The target was a DUF1203 domain-containing protein.

Target sequence: MSFVVTGLPAQDFQPLFGLPDEALAARGVQRMSVTAPLGFPCRISLEDRPVGDTVLLMNFEHQPADTPFRSRHAIFVGEQANKAARYVDELPPVLAARPFTSLRAFDAAGMMTDGALVAVGDLPDEIRRMLDAPGTAYLHAHYPGRGCFAARIARA

Starting minibinder sequence: DEMEEFRDEFVDNFVDRLRFNFDNDKKKKGPGFQYKIEVKRSFDKSTNKFVSVVKVYYTGNKPITFRFSDLAKN

In silico complex, binder last:
Amino acid sequence: MSFVVTGLPAQDFQPLFGLPDEALAARGVQRMSVTAPLGFPCRISLEDRPVGDTVLLMNFEHQPADTPFRSRHAIFVGEQANKAARYVDELPPVLAARPFTSLRAFDAAGMMTDGALVAVGDLPDEIRRMLDAPGTAYLHAHYPGRGCFAARIARA
Amino acid sequence: DEMEEFRDEFVDNFVDRLRFNFDNDKKKKGPGFQYKIEVKRSFDKSTNKFVSVVKVYYTGNKPITFRFSDLAKN
């Protein structure tokens, strides 16, 4: 089966782009300059942003469903990211560049139905295995450790 | 080494987040709401890996079980 990894919709964040730091702070958002080539993964473009870009740091509710698995994490979105990424049957750079991914499966109600910590070399096969399960509506990829949300994955 | 620390921290953070959500649900739903989270770490000889099993019980639902292995094979 084919899977797709999608970035967050750019239009949801565009109202924040270019705002003064004070206006961002009033909304709980912090602008940061990218200072290293790895470590600033954008949830819109699914790329680590290059040195010299700006990113917005904010708390984002990536699982809003009213279940015990509802969740919010801090994320970066790049101010130069104008279009949600779409990767079909391949890993975006933000996942391909990490040695492990926490993969979580959800049903349509937002109940978590499976979870695994997966080495990057096995990640496409594990994505397909979880999406093949009849109850799975979509997956979330999280970074290991602190567990920040990285990307949404669905059947293509 | 570093990846062992990430695996342990991942399970701890997963459980801590569940507790936070359940504690908030208990505040909203009152004293009739109960939950229990059990964590057991064991060694699976068939895969030669440690496995963390998290069992989750809460009012109004069947128990949910998650299995987290140390590493997937290359």

All structures and effects on binding described here were predicted by computation, and none was measured in a laboratory.

Trial 1 made the replacement I64A in the binder's third strand, and it was computed to be unfavorable. Ile64 had rested against target Phe69, whereas the alanine variant could not be placed reliably on the target. A methyl group was probably too short to cover the ring. The starting design remained the template, the best design so far on which each trial was built.

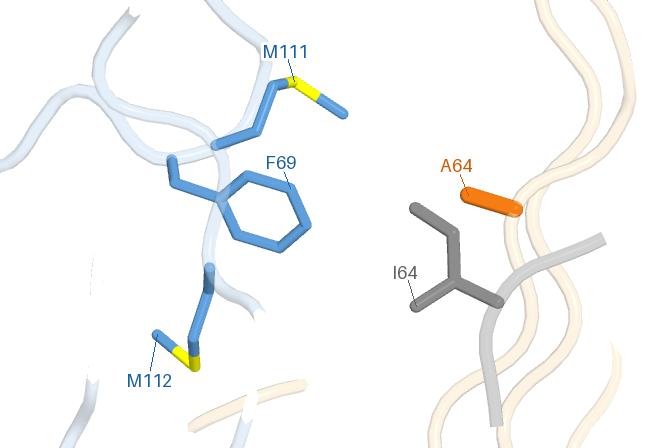
I64A near target Phe69, Met111 and Met112, with the old side chain gray, the new one orange and target residues blue. These views use one predicted model apiece and draw its polar contacts as dashes; the discussion ignores those that don't recur across predictions.

Trial 2 combined F22Y in the binder's helix with I64M, and the computed effect was strongly unfavorable. Phe22 had touched target Pro68, next to the ring covered by binder Ile64. No dependable binding arrangement emerged, so the added hydroxyl, the more flexible methionine or both could have been responsible.

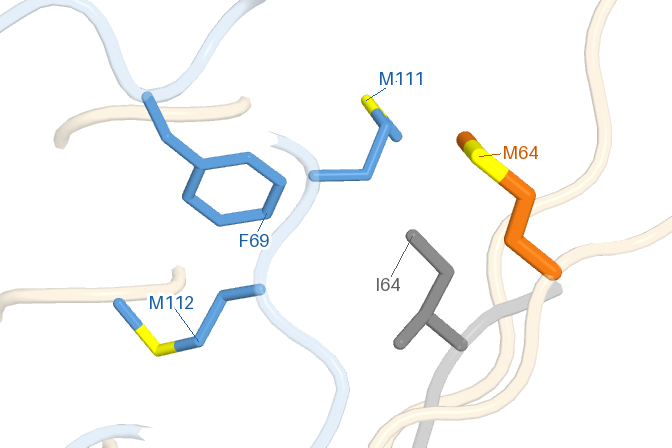
I64M beside target Phe69, Met111 and Met112.

In trial 3, the helix replacement R17E was computed to be strongly favorable. Arg17 had hydrogen-bonded to target His73 and the Arg72 backbone. Glu17 instead formed a hydrogen bond to target Ser71 and a salt bridge with target Arg104, suggesting that this site preferred a negative charge. The binder also shifted, bringing its Phe10, Phe14 and Phe22 against target Pro144, Arg104 and Phe69, respectively. This variant became the template.

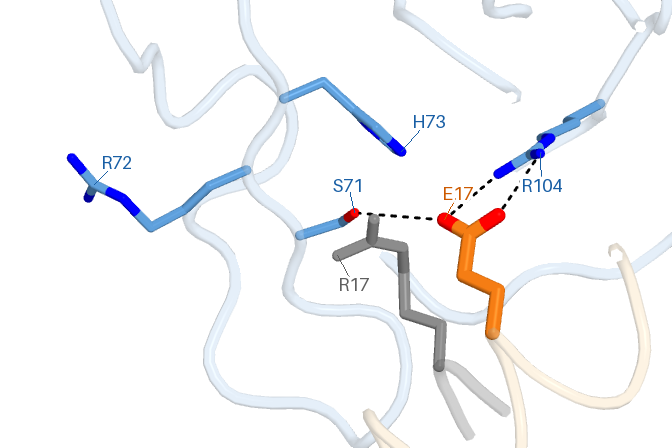
R17E with target Ser71, Arg72, His73 and Arg104.

Trial 4, Y58M in the binder's second strand, was computed to be neutral. Methionine kept tyrosine's contact with target Pro68 and also reached Phe69, but gains and losses elsewhere may have cancelled out. The template was unchanged.

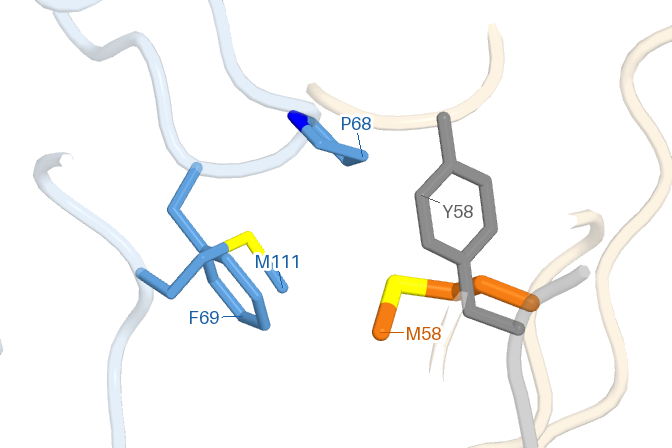
Y58M near target Pro68, Phe69 and Met111.

Trial 5 paired D25Y in the helix with D70I in the third strand, with a favorable computed result. Asp25 had lain against target Pro68 and near the like charge of Asp66, whereas Tyr25 covered target Thr67 and Pro68. Asp70 had lacked a steady partner, while Ile70 reached target Phe100. Reduced repulsion and added nonpolar packing were both plausible causes, and both replacements entered the template.

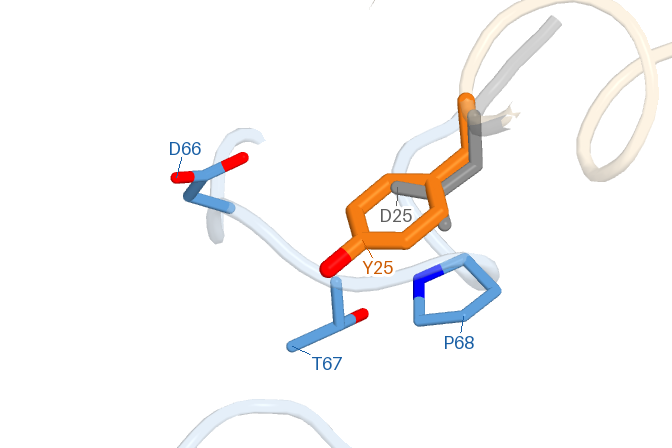
D25Y alongside target Asp66, Thr67 and Pro68.

The helix replacements of trial 6, F6D, E17H and L18A, were computed to be strongly unfavorable. Phe6 had contacted target Phe100, Leu117 and Pro144, Glu17 had paired with target Arg104, and Leu18 had leaned on target Phe69. The variant had no reliable placement. It put a charge by a nonpolar patch, removed the acid and shortened a packing side chain, any of which could have hurt.

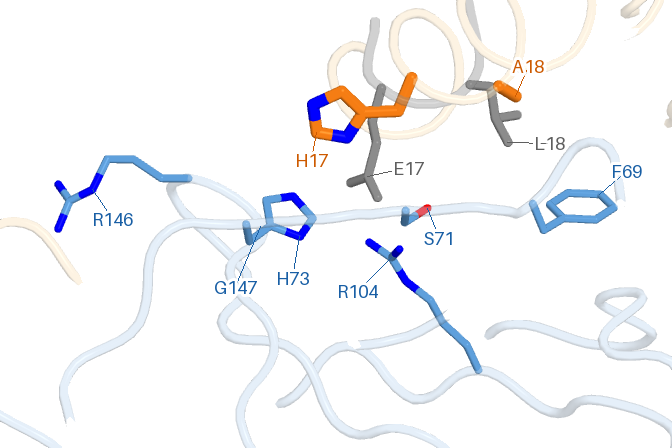
E17H and L18A with target residues including Phe69, Ser71, His73 and Arg104.

Trial 7 introduced K40S in the first strand and K62P in a loop, which made no appreciable computed difference. Neither binder position engaged the target steadily before or after, and neither replacement was kept.

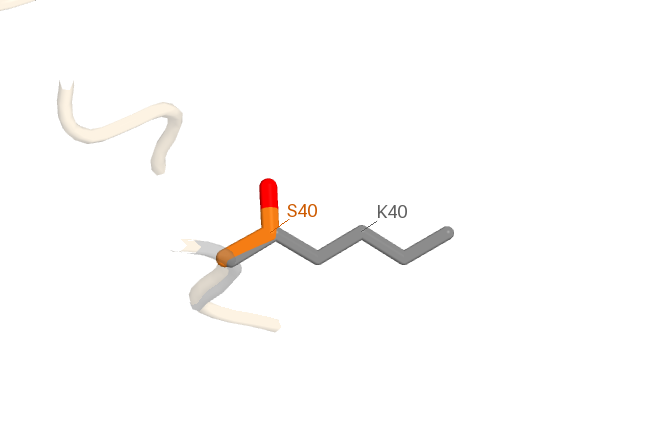
K40S, with no target residue near enough to draw.

For trial 8, Y25M in the helix and S69F in the third strand, the computed outcome was strongly unfavorable. Met25 still touched target Thr67 and Pro68, and binder position 69 still only grazed target Leu117, so the local contacts explained little. Elsewhere, binder Asn13, Glu17 and Asn21 lost hydrogen bonds to target Gly145, His73 and Arg70, which may have outweighed the contacts gained.

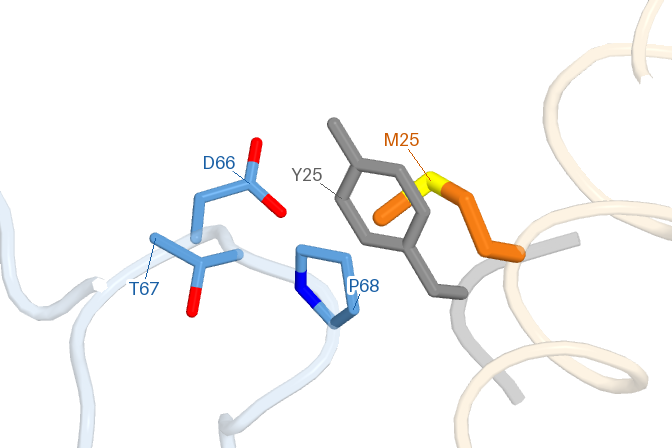
Y25M beside target Asp66, Thr67 and Pro68.

Trial 9 joined F22E with I70L and was computed to be strongly unfavorable. Phe22 had covered target Pro68 and Phe69, but glutamate made no lasting contact. Leu70 retained target Phe100 and added Leu117, while binder Glu17 and Asn21 lost hydrogen bonds. A charge facing the nonpolar loop seemed the likelier problem, although neither replacement was tested alone.

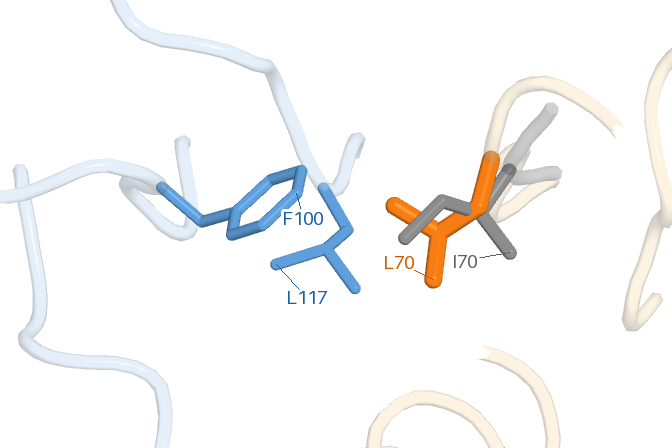
I70L with target Phe100 and Leu117.

In trial 10, F6L and R7L in the helix, together with Y58M, were computed to be favorable. Leu6 kept only target Phe100 of phenylalanine's partners, and Leu7 brushed target Leu117 where arginine had made no steady contact. Met58 exchanged target Pro68 for Phe69 while keeping Met111, and binder Phe33 settled against that proline. Y58M had been neutral on an earlier template, hinting that the leucines or the combination mattered, but the contacts gave no clear explanation. All three joined the template.

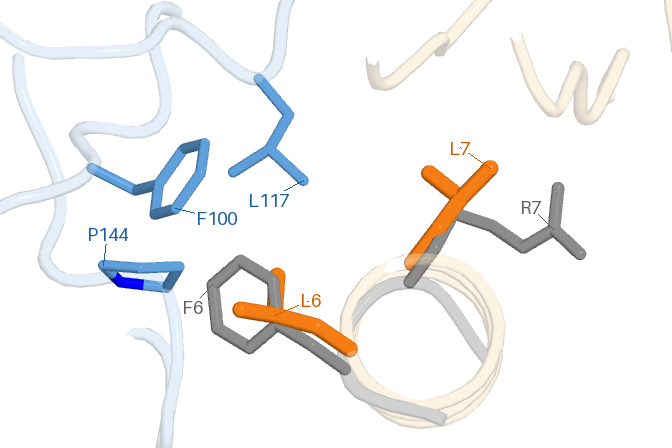
F6L and R7L near target Phe100, Leu117 and Pro144.

Trial 11 tested F14T in the helix, and its computed effect was neutral. Threonine gave up the contact that Phe14 had made with target Met112, perhaps at little cost because binder Phe66 also covered that methionine. The template kept Phe14.

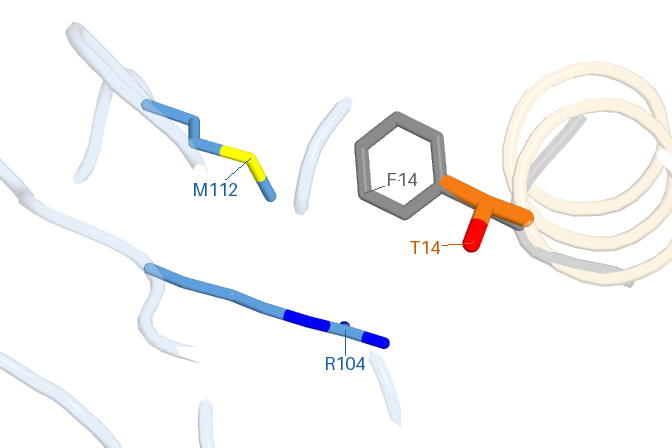
F14T beside target Arg104 and Met112.

Trial 12 brought F10W, E17V and N21D into the helix, a set computed to be unfavorable. Trp10 preserved the packing against target Ser102, Leu117 and Pro144 and added a hydrogen bond to the serine. Asp21 held target Ser71 but lost the Arg70 backbone. Val17 could not reproduce glutamate's bonds to target Ser71, His73 and Arg104, a likely cost, though one not isolated here.

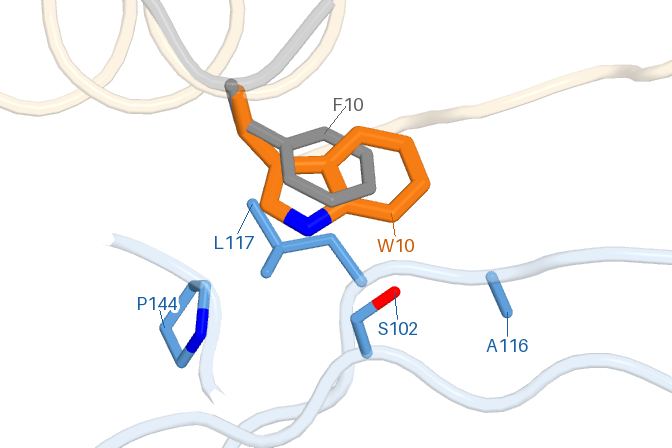
F10W among target Ser102, Ala116, Leu117 and Pro144.

In trial 13, the third-strand replacements F66V, F68T and I70V gave an unfavorable computed result. Binder position 66 moved from target Met112 and Asp114 to Gly115, and position 68 from target Gly115 and Ala116 to Ala116 and Leu117. Val70 only skimmed target Phe100, where isoleucine had packed. The smaller side chains probably covered these target strands less fully.

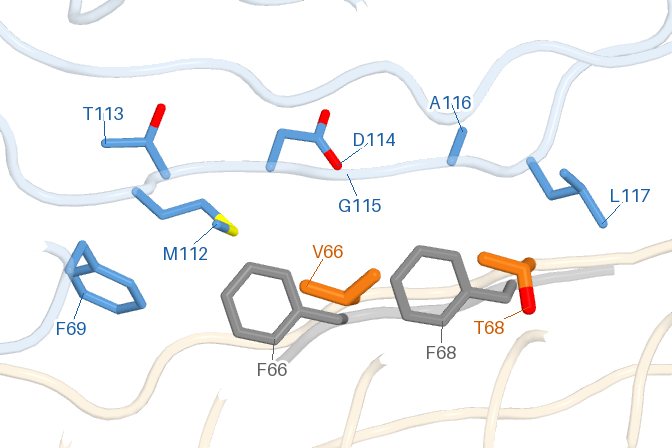
F66V and F68T with target Phe69 and Met112 through Leu117.

Trial 14, F10Y with F66Y, was computed to be neutral. Both rings kept their packing partners, while Tyr10 gained a hydrogen bond to target Ser102 and Tyr66 to the target Met112 backbone. Binder Glu17 lost its bond to target Ser71. The new bonds may only have repaid that loss and the cost of removing hydroxyls from water, and the template stood.

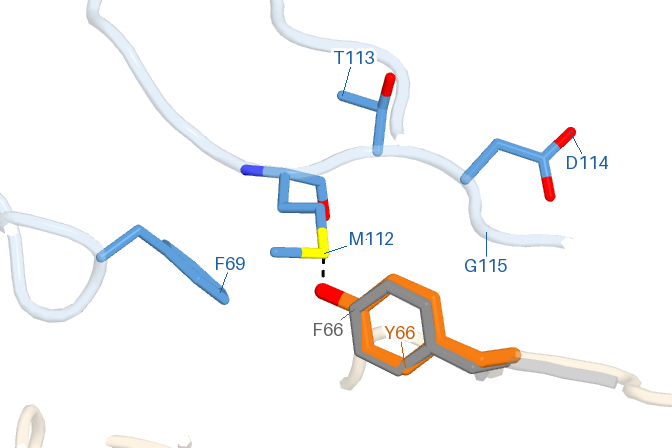
F66Y near target Phe69 and Met112 through Gly115.

With F10M alone, trial 15 left predicted binding about the same. Methionine lost target Ser102 but kept Leu117 and Pro144, and binder Met3 and Leu7 gained packing nearby. An aromatic ring therefore seemed dispensable here, although the replacement was not carried forward.

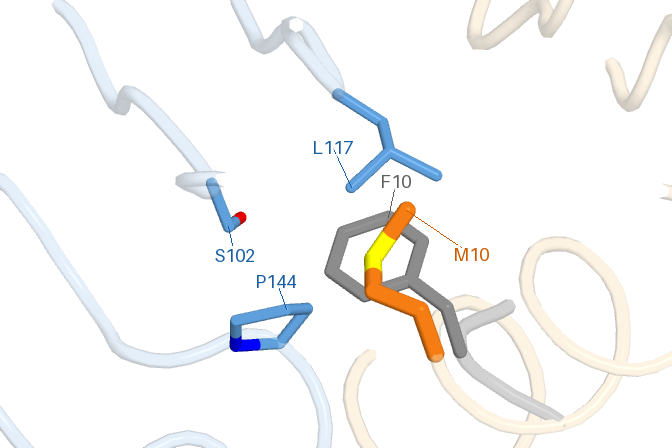
F10M with target Ser102, Leu117 and Pro144.

Trial 16 made S69Y, which was computed to be neutral and was not kept. Like serine, tyrosine scarcely reached target Leu117. This tolerance of a ring suggested, without proving, that Y25M had been the costlier replacement in trial 8.

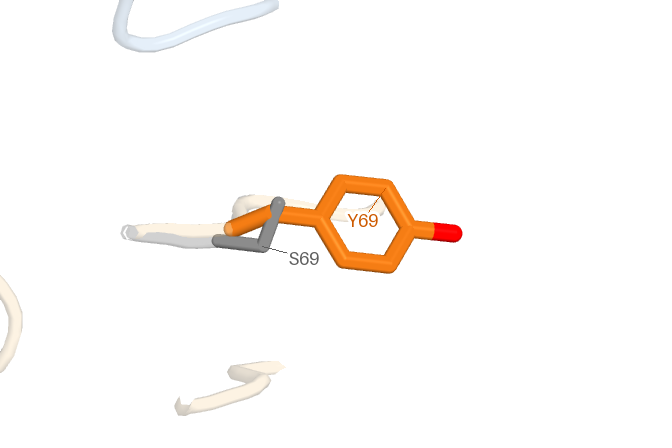
S69Y, with no target residue close enough to show.

The best design overall came from trial 10 and carried F6L, R7L, R17E, D25Y, Y58M and D70I. Relative to the start, this set was computed to be strongly favorable, and its interface was predicted with confidence.

Final sequence: DEMEELLDEFVDNFVDELRFNFDNYKKKKGPGFQYKIEVKRSFDKSTNKFVSVVKVYMTGNKPITFRFSILAKN

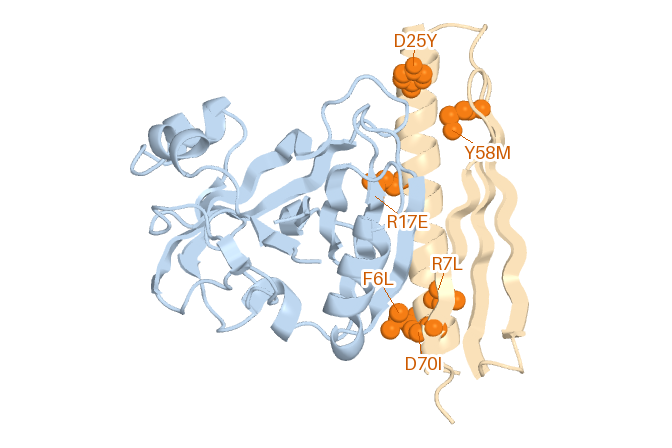
The final complex, with the target pale blue, the binder pale orange and side chains that differ from the start as orange spheres.

The predictions most clearly favored glutamate at binder position 17, facing target Arg104, Ser71 and His73, with binder Asn13 and Asn21 supplying flanking hydrogen bonds. They also favored broad, mostly nonpolar cover of the target loop from Thr67 to Phe69, provided by binder Leu18, Phe22, Tyr25, Met58 and Ile64. Large hydrophobic side chains at binder positions 66, 68 and 70 suited the target surface from Met112 to Ala116 and at Phe100, which binder Leu6 also met. Binder position 10 accepted phenylalanine, tyrosine or methionine, and positions 14, 40, 62 and 69 tolerated change.

The predictions disfavored alanine at binder position 64 and designs lacking the acid at 17. On the weaker evidence of combined replacements, they also argued against acids at 6, 22 or 25, methionine at 25, and smaller side chains along the contacting face of the third strand.